# Antibody variants against Mediator subunit 31

The target is Mediator of RNA polymerase II transcription subunit 31 from Eremothecium gossypii.

Target sequence: MSAKSSEPPFEPSSEGEQLPSRFEVELEFVQSLANIPYVTFLLTQHQIWQDPRFKAYLKYLEYWCEPPYTQFIVYPNCLFVLKLLNSFLDKAVENEDGILEGAEDLPKVIQMQGGEWMNQMVERWRG

Starting antibody Fv, numbered sequentially along each chain: VH: QVQLVQSGAEVKKPGASVKVSCKASGYTFTFYLMNWVRQATGQGLEWMGWIAPDNGRAGYAQKFQGRVTMTRNTSISTAYMELSSLRSEDTAVYYCARGIIPYGGHAFAYWGQGTTVTVSS VL: QSVLTQPPSVSAAPGQKVTISCSGSSSISEFADMSWYQQLPGTAPKLLIYDDNQRPSGIPDRFSGSKSGTSATLGITGLQTGDEADYYCGTLDPSGKVRIVFGGGTKLTVL

Here is the predicted structure of the unmutated complex.
């Protein structure tokens, strides 16, 4: 098993911390975006998308697309999904019911375009 | 227990280079980024860059791009920072620092003792 | 100048309470975690607070941190003469090329 950078041991500490760090929480969340059913579920949670702080948070998470943070990503397609979600949200328009127009098609777009975006991501990471 | 032990003080002339070492112990060297931070006399802390010891990749603050090189030797758990084309304003204490958690924590819990570099003609 | 702004100095008497502020510019994300460091004269910085309000092991609870938006505060109660030091905030600046930034530092004098 090649677990070198994907499952590092926690730093042992005699005075240890019990809660996961903000860094660890962010890493787990950003990688969860590789799960298409989960992303689809998130898109149906209208209260989340009405919160402008959530949109700002997804933009903040784009730092995981930059070294050294990219090297900790085990599921690189999560970065494609993050970029696509942020592009969608930048252009999104709510209908009269407060529902984002086009959100229902997004899972299909993610699956259709994922391979090409992943190839472009690999080319950027070769450097 | 985690320790970062740095090389001794250096006195250099303008235009020269300096290479500071940082020997790590008490943890798995390749699991944590090593950062370098400097502090000119009477001034604040200035981040210089990072190195990932497992693959040797490094990233540098824009200010130092082109003058700084960060390397490591994993067999002796030692990181290095080399700064070239030294100027008098490079006179500072240079620290290596490690994050509190594996891989990429931005809160530096462990610091070397510092290496004073003096650049004078 | 720094994207994190701190007052250059603060002072208070032994036993009293002091706060040190750290204000982020618009380039700093409200979601980036704030850390605080103490630097005693002639020594390396020491981590006091990470993740906005968490104390590493060995840091007494009279040191506290908080953050609202891009502004953070370090609180110190029961001031001791040994607390006289420089204090720095630090965070990740995710804009453009990702980098680590520190505030300019605050000198605490215990009178």
């Amino acid at each position: 098993m090649s677990a070198k950078s994907s499952e590092p041991p926690f730093e042992p500490s005699s005075e240890g911390e019990q809660l996961p760090s903000r860094f660890e929480v962010e890493l787990e969340f950003v990688q969860s975006l590789a799960n298409i059913p989960y992303v689809t579920f998130l898109l149906t949670q209208h209260q989340i998308w009405q919160d402008p702080r959530f949109k700002a948070y997804l933009k903040y998470l784009e730092y995981w697309c930059e070294p050294p943070y990219t090297q900790f990503i085990v599921y690189p397609n999560c970065l494609f999904v993050l970029k696509l979600l942020n592009s969608f949200l930048d252009k999104a328009v709510e209908n009269e019911d407060g529902i984002l127009e086009g959100a229902e098609d997004l899972p299909k777009v993610i699956q259709m375009q994922g391979g090409e975006w992943m190839n472009q991501m690999v080319e950027r990471w070769r450097g | 227990q985690v320790q970062l032990v740095q090389s001794g003080a250096e006195v250099k002339k303008p235009g020269a280079s300096v290479k500071v070492s940082c020997k790590a112990s008490g943890y798995t060297f390749t699991f944590y980024l090593m950062n370098w931070v400097r502090q000119a006399t009477g001034q604040g802390l200035e981040w210089m860059g990072w190195i990932a010891p497992d693959n040797g990749r490094a990233g540098y603050a824009q200010k130092f791009q082109g003058r700084v090189t960060m390397t490591r030797n994993t067999s002796i758990s030692t990181a290095y920072m080399e700064l070239s084309s030294l100027r008098s304003e490079d006179t500072a204490v240079y620290y290596c620092a490690r994050g509190i958690i594996p891989y990429g924590g931005h809160a530096f819990a462990y610091w070397g003792q510092g290496t004073t570099v003096t650049v004078s003609s | 100048q720094s994207v994190l702004t701190q007052p250059p100095s603060v002072s208070a008497a032994p036993g009293q309470k002091v706060t040190i502020s750290c204000s982020g510019s618009s380039s700093i994300s409200e979601f980036a975690d704030m850390s605080w460091y103490q630097q005693l004269p002639g020594t390396a910085p020491k981590l006091l607070i990470y993740d906005d309000n968490q104390r590493p092991s060995g840091i007494p609870d009279r040191f506290s941190g908080s953050k609202s938006g891009t502004s953070a505060t370090l609180g110190i109660t029961g001031l001791q003469t040994g607390d006289e030091a420089d204090y720095y905030c630090g965070t990740l600046d995710p804009s453009g090329k990702v980098r680590i930034v520190f505030g300019g530092g605050t000198k605490l004098t215990v009178l």

Nothing here is measured in a lab: every structure and every effect comes from a model's prediction.

## The heavy and light loops around the site

The first mutant combines heavy Tyr27→His, heavy Gly104→Asn and light Ser57→Tyr. Predicted binding is weaker than for the starting design, which remains the incumbent, the best design so far. Originally, heavy Tyr27 has no stable contact, heavy Gly104 grazes target Phe23 and Phe72, and light Ser57 grazes target Glu15. The mutant cannot be placed reliably on the target, so its contacts offer no explanation.

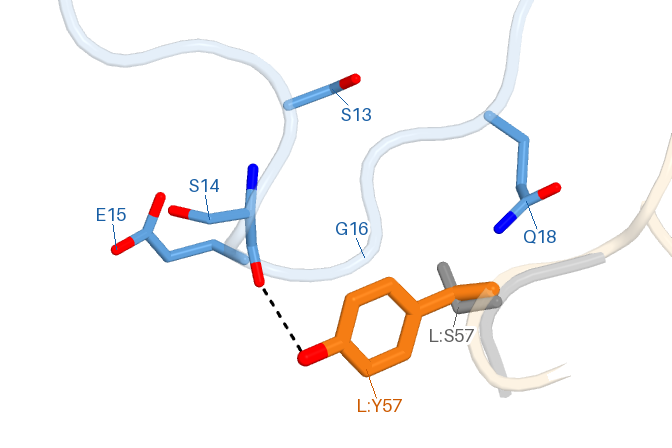
Light Ser57→Tyr, with the old side chain in gray, the new one in orange, and target residues including Ser14, Glu15 and Gln18 in blue. These views use one predicted model apiece and draw its polar contacts as dashes; a bond that most other predictions lack is treated as absent in the text.

With light Ser29→Trp, Ala32→Ser and Asp51→Gln, computed binding goes down. In the incumbent, light Ser29 rests on target Tyr60, and light Asp51 hydrogen-bonds to the backbone of target Arg22. The mutant docks differently: its Trp29 has no lasting partner, its Ser32 meets target Pro37, and its Gln51 meets target Tyr75. Leaving the original site probably accounts for the loss, though no single substitution can be blamed.

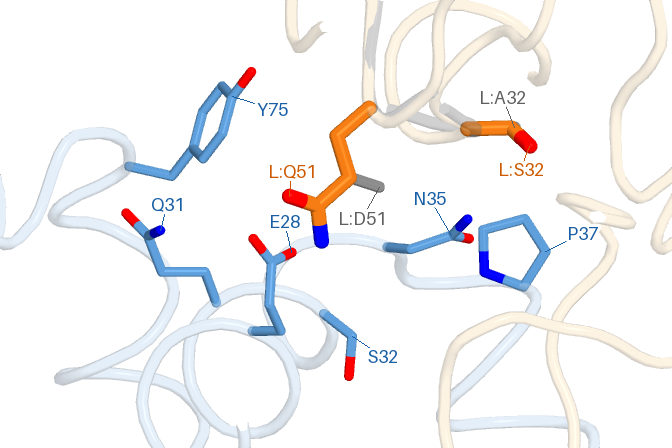
Light Asp51→Gln and Ala32→Ser near target Asn35, Pro37 and Tyr75, with the old binder laid onto the new pose.

Heavy Leu33→Ile, heavy Asn55→Leu and light Asp33→His together make predicted binding weaker. Heavy position 33 keeps target Pro68 but loses Phe72, while heavy position 55 still only brushes target Gln71. Light His33 stays against target Arg22 and adds hydrogen bonds to Glu26 and Tyr60. However, the pose shifts, and light Pro94 and Val98 lose their packing on target Tyr60 and Tyr69, respectively. New hydrogen bonds need not make a better interface.

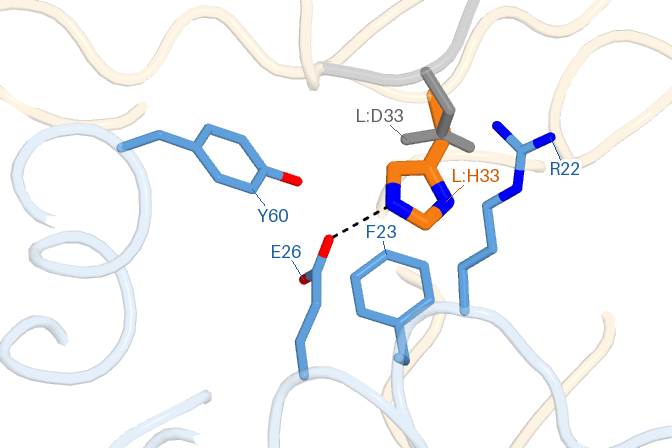
Light Asp33→His beside target Arg22, Phe23, Glu26 and Tyr60.

Heavy Leu33→Ile alone leaves computed binding about level, and the incumbent stays. Leucine covers target Pro68 and Phe72, whereas isoleucine here reaches only Phe72. This nonpolar patch seems to accept either aliphatic shape, so the preceding loss probably comes from the other substitutions or from their combination with this one.

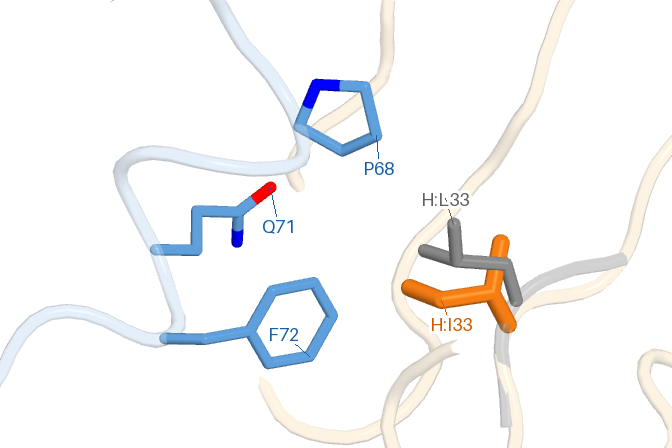
Heavy Leu33→Ile with target Pro68, Gln71 and Phe72.

The next mutant carries heavy Asn55→Asp, heavy Arg57→Glu and light Phe31→Tyr, and its predicted binding is far weaker. The two original heavy residues hardly reach the target, but light Phe31 nestles among target Arg53, Ala56, Tyr57 and Tyr60. No dependable pose emerges for the mutant. A hydroxyl may fit that pocket badly, or the added negative charge may be unfavorable; this comparison cannot separate the two.

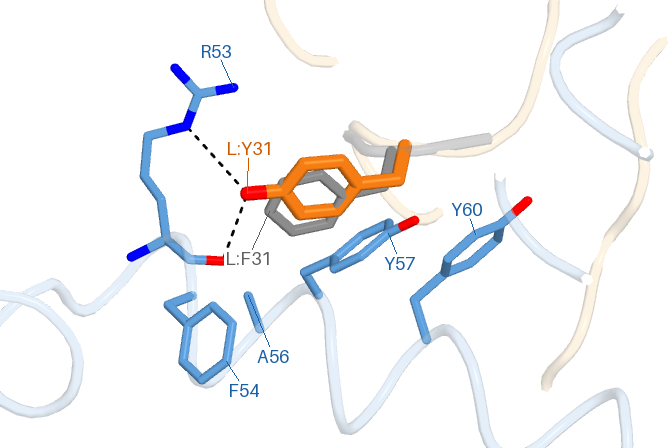
Light Phe31→Tyr among target Arg53, Ala56, Tyr57 and Tyr60.

## The heavy-chain CDRs

Heavy Ala52→Asn, in CDR-H2, sends computed binding sharply down. The alanine only skims target Gln71, and the mutant's placement is uncertain, so contacts do not explain the drop. One possibility is that a larger, polar side chain disturbs the loop near heavy Trp50, which lies on target Pro67 and Pro68.

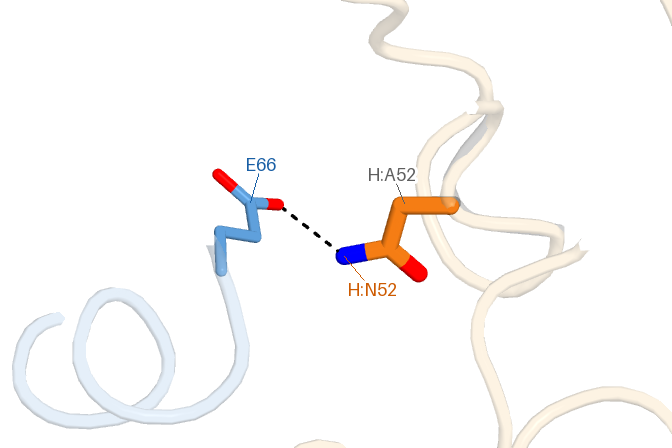
Heavy Ala52→Asn and target Glu66, with the old binder superimposed on the new pose.

With heavy Ile100→Gly, in CDR-H3, predicted binding is far stronger, and this mutant becomes the incumbent. Isoleucine only grazes target Glu11 and glycine has no consistent contact, so the benefit looks indirect. As the pose shifts, heavy His106 gains a hydrogen bond to target Tyr63 and light Ala32 settles on target Tyr60, while heavy Ile101 and Tyr103 give up some packing. Glycine permits backbone angles that a branched residue resists, which may let the loop seat better.

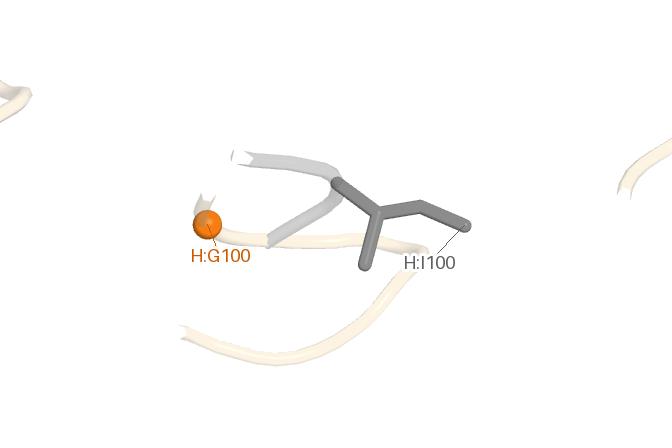
Heavy Ile100→Gly, with no target residue near enough to be drawn.

On that background, heavy Phe31→Asp nudges computed binding up and is carried forward. The CDR-H1 phenylalanine now only brushes target Pro9, and the aspartate finds no regular partner in the shifted pose. A polar group may suit this peripheral position better than a little-used aromatic ring, but no new contact accounts for the slight gain.

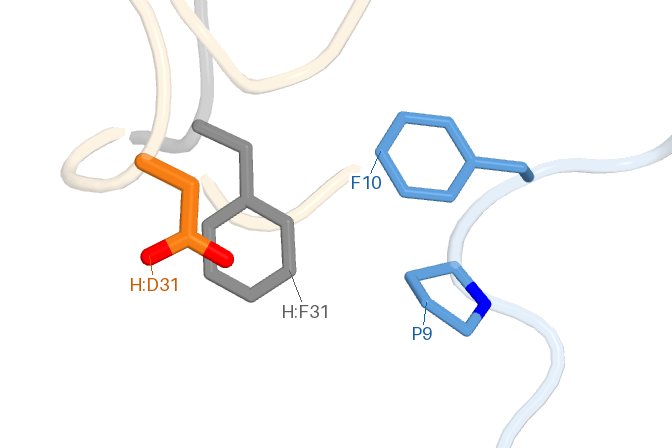
Heavy Phe31→Asp near target Pro9 and Phe10.

Combining heavy Tyr103→Pro, heavy Ala109→Leu and light Pro94→Val leaves predicted binding essentially unchanged, so the set is not kept. Heavy position 103 retains target Phe72 but trades Phe23 and Glu24 for Lys4 and Ser5. Heavy Leu109 reaches target Phe10, and light Val94 touches target Tyr63 as well as Tyr60. Meanwhile the pose shifts and heavy His106 loses target Phe23 and Tyr63. Gains and losses plausibly cancel.

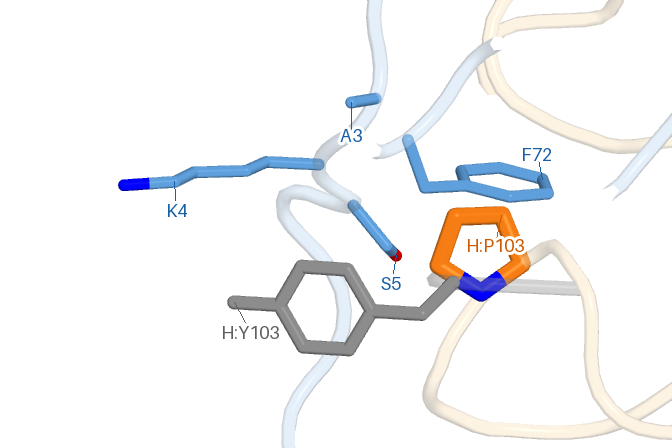
Heavy Tyr103→Pro with target Ala3, Lys4, Ser5 and Phe72, the old binder overlaid on the new pose.

## Target Arg22 and the neighboring aromatic surface

When heavy Ala52→Val joins light Asp51→Trp and Asp52→Tyr, computed binding falls steeply. In the incumbent, both light aspartates hold target Arg22, Asp51 through hydrogen bonds and packing and Asp52 through a salt bridge. The mutant has no trustworthy pose. Replacing small acids with bulky, neutral rings is a likely cost, but heavy Ala52, near target Gln71, has already proved sensitive and may contribute.

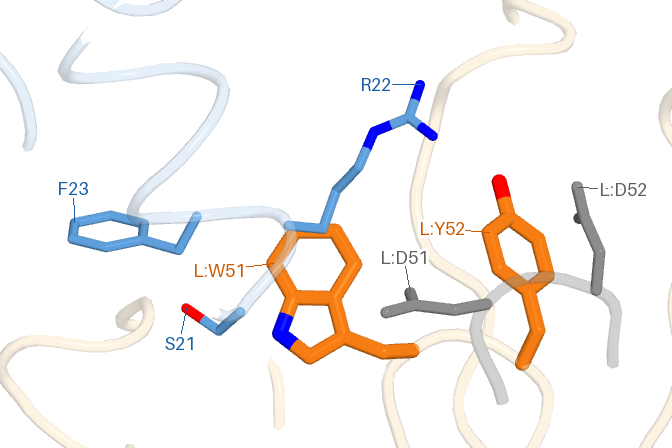
Light Asp51→Trp and Asp52→Tyr beside target Ser21, Arg22 and Phe23.

Light Phe31→Asn on its own gives weaker predicted binding. Asparagine still touches target Tyr57 and Tyr60, but loses the packing on Arg53 and Ala56 and the backbone hydrogen bond to Arg22. The neighboring salt bridge from light Glu30 to target Arg53 also disappears. A small amide apparently cannot fill this helical pocket as a nonpolar ring does.

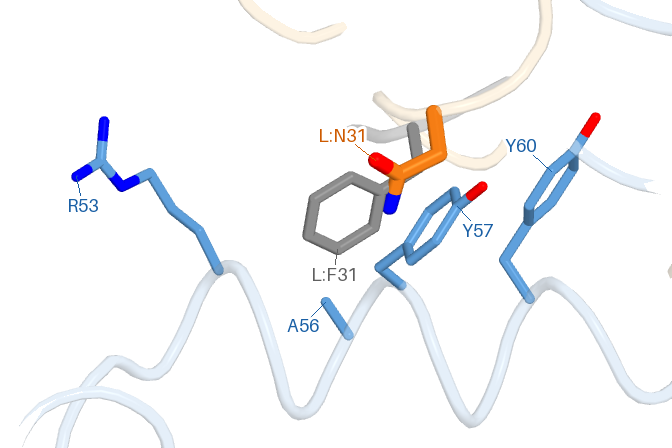
Light Phe31→Asn against target Arg53, Ala56, Tyr57 and Tyr60.

For heavy Tyr103→Met, heavy His106→Lys and light Ser29→Tyr, predicted binding is much weaker. Heavy His106 packs among target Phe23, Tyr63 and Tyr69. Lysine gives up that packing, although it forms a salt bridge with target Glu26 and hydrogen bonds to Tyr60 and Tyr63. In the shifted pose, heavy Met103 loses target Phe23 and Glu24, light Tyr29 leaves target Tyr60, and the light Glu30 salt bridge breaks. The polar gains seem too small to offset these losses, whose individual shares are unknown.

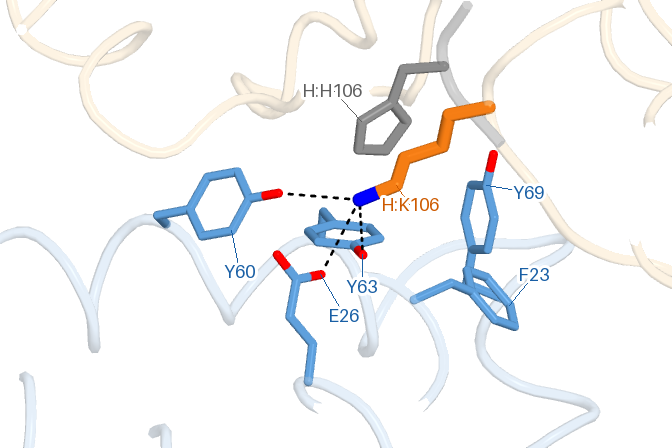
Heavy His106→Lys among target Phe23, Glu26, Tyr60, Tyr63 and Tyr69.

In CDR-L3, light Pro94→Tyr lowers computed binding. Proline sits on target Tyr60, whereas tyrosine lies along Glu62, Tyr63 and Glu66 and hydrogen-bonds to the Glu62 backbone. The pose moves, separating light Ala32 from target Tyr60 and light Val98 from target Tyr63. The large ring may win its own contacts at the expense of the surrounding fit.

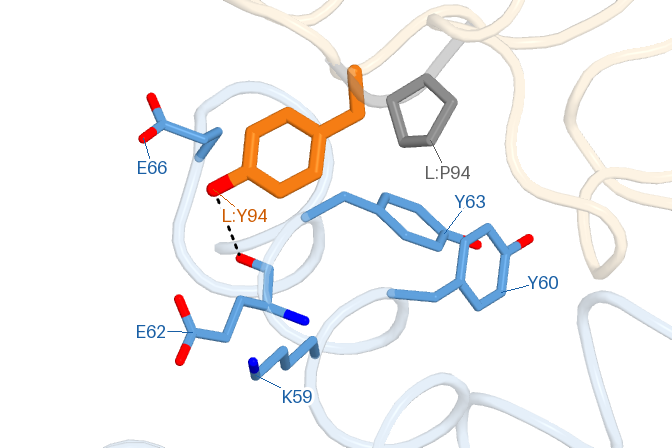
Light Pro94→Tyr with target Tyr60, Glu62, Tyr63 and Glu66.

After light Ala32→Trp, predicted binding is far weaker. Alanine fits against target Tyr60, and tryptophan extends to Tyr63 as well. The pose shifts, and heavy His106 loses its hold on target Phe23 and Tyr63. The indole probably intrudes on space that the heavy loop uses, a reminder that the two chains must share the target's surface.

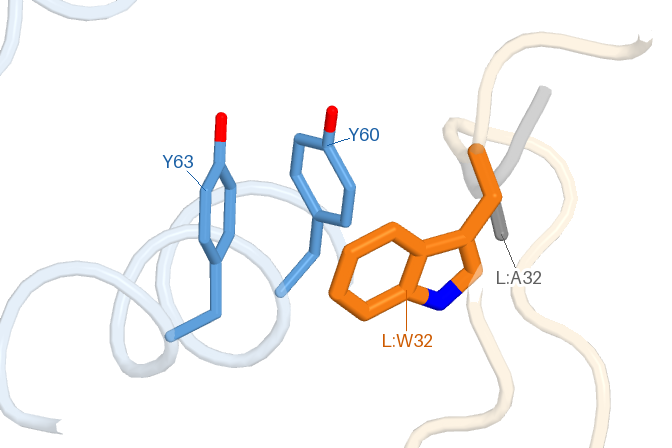
Light Ala32→Trp next to target Tyr60 and Tyr63.

Heavy Gly104→Val takes computed binding down. Glycine just reaches target Phe23, while valine packs against Phe72. Heavy His106 again loses target Phe23 and Tyr63, and new polar contacts form with target Ser5 and Glu7. A branched side chain may restrict CDR-H3. The histidine's losses are unlikely to be the whole reason, since the earlier mutant containing heavy Pro103 tolerates them.

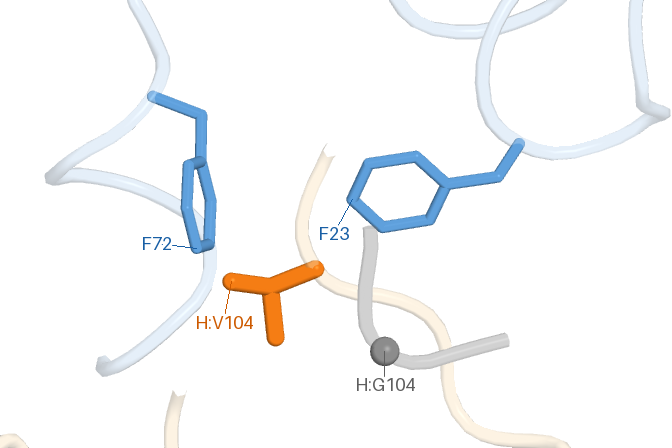
Heavy Gly104→Val near target Phe23 and Phe72.

## CDR-L3, CDR-H3 and their surroundings

With light Pro94→Lys, predicted binding is about the same, and proline stays. Lysine keeps target Tyr60, adds Tyr63 and hydrogen-bonds to the Lys59 backbone. Elsewhere, light Phe31 loses its bond to target Arg22, and light Ala32 leaves target Tyr60. Proline, valine and lysine at light position 94 all touch Tyr60 while tyrosine does not, which may explain their ranking.

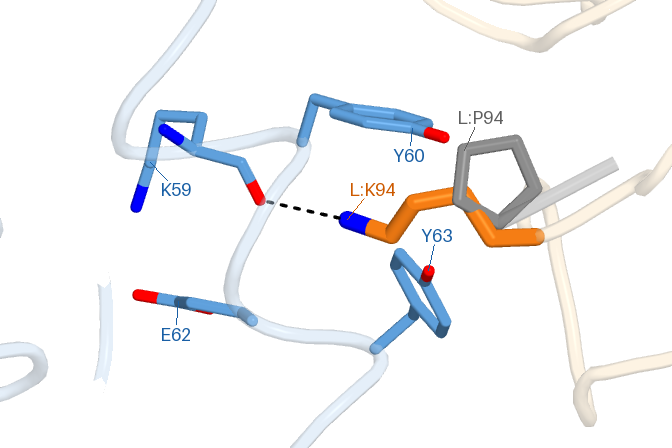
Light Pro94→Lys beside target Lys59, Tyr60, Glu62 and Tyr63.

Heavy Trp50→Tyr, heavy Tyr103→Leu and light Pro56→Arg produce no clear change in computed binding and are not retained. Heavy Tyr50 keeps target Pro68 but loses Pro67. Heavy Leu103 gives up target Phe23, Glu24 and Phe72 and only skims Glu11 and Ser21. Light position 56 has no firm contact before or after. In the shifted pose, the heavy N-terminus packs against target Pro9 and Phe10, perhaps compensating.

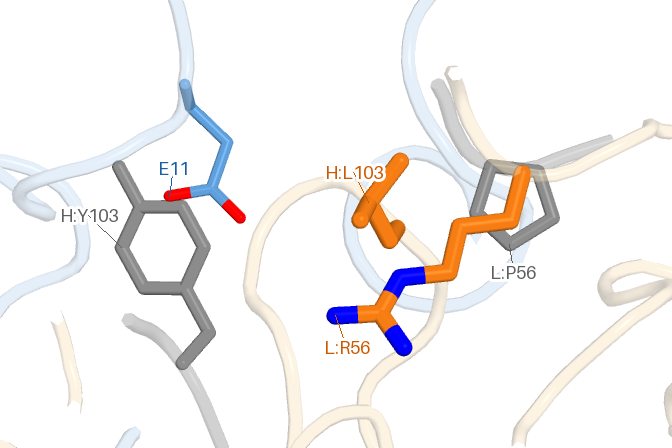
Heavy Tyr103→Leu and light Pro56→Arg with target Glu11, the old binder laid onto the new pose.

Another mutant brings together heavy Arg57→Glu, heavy Tyr103→Pro and light Val98→Pro. Predicted binding is slightly stronger, making it the incumbent. Heavy Glu57 grazes target Pro67 and Gln71, where arginine has no stable contact, and heavy Pro103 only brushes the Phe23 and Phe72 rings that tyrosine packs against. Light Pro98 keeps valine's contacts with target Tyr63, Glu66 and Tyr69, and light Pro94 gains target Tyr63. The prolines may stiffen their loops usefully, but the credit belongs to the set.

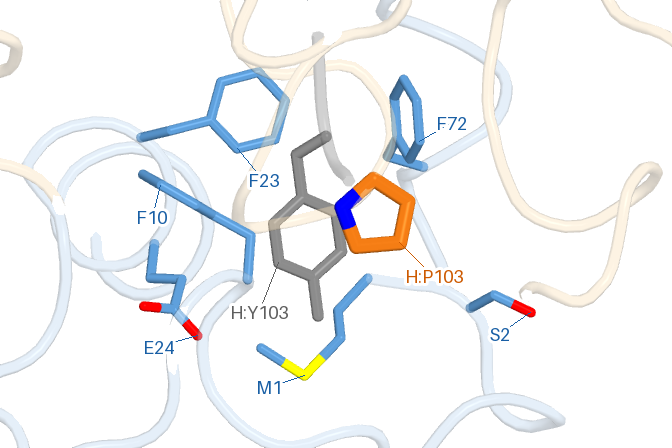
Heavy Tyr103→Pro with target residues including Phe10, Phe23, Glu24 and Phe72.

## The interface as a whole

This incumbent ranks best in the series, with predicted binding far stronger than that of the start and a confidently modelled interface. It carries heavy Phe31→Asp, Arg57→Glu, Ile100→Gly and Tyr103→Pro, plus light Val98→Pro.

Final sequence: VH: QVQLVQSGAEVKKPGASVKVSCKASGYTFTDYLMNWVRQATGQGLEWMGWIAPDNGEAGYAQKFQGRVTMTRNTSISTAYMELSSLRSEDTAVYYCARGGIPPGGHAFAYWGQGTTVTVSS VL: QSVLTQPPSVSAAPGQKVTISCSGSSSISEFADMSWYQQLPGTAPKLLIYDDNQRPSGIPDRFSGSKSGTSATLGITGLQTGDEADYYCGTLDPSGKPRIVFGGGTKLTVL

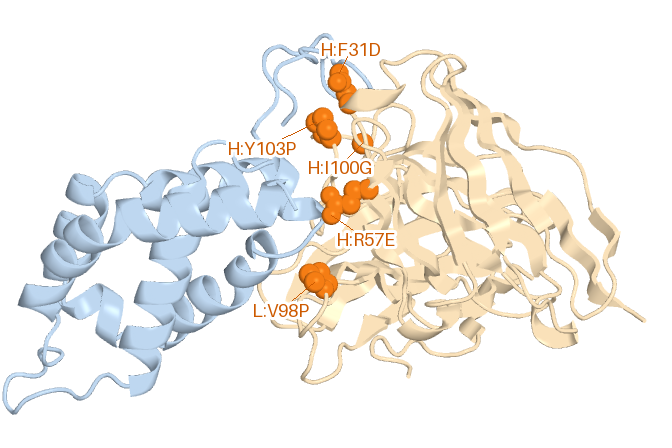
The whole final complex, with the target in pale blue, the binder in pale orange and side chains that differ from the start as orange spheres.

The predictions favor a binder that fits closely over the target's helical tyrosines. Light position 31 suits a nonpolar ring among target Arg53, Ala56, Tyr57 and Tyr60, with small residues at light 29 and 32 against Tyr60. Heavy His106 and light Leu92 and Pro98 cover target Tyr63 and Tyr69, and light position 94 accepts several side chains that keep contact with Tyr60.

Around this core, the favored designs place acids opposite the target's arginines: light Glu30 at Arg53, and light Asp51 and Asp52 at Arg22. Nonpolar or aromatic residues at heavy 33 and 50 cover target Pro67, Pro68 and Phe72. Glycine is preferred at heavy 100 and 104 and alanine at heavy 52, probably for loop shape, while heavy 103 is more permissive.

The predictions argue against adding bulk at light 32, heavy 52 or heavy 104, shrinking the ring at light 31, and buying a new local contact by displacing the binder from target Tyr60 and Arg22.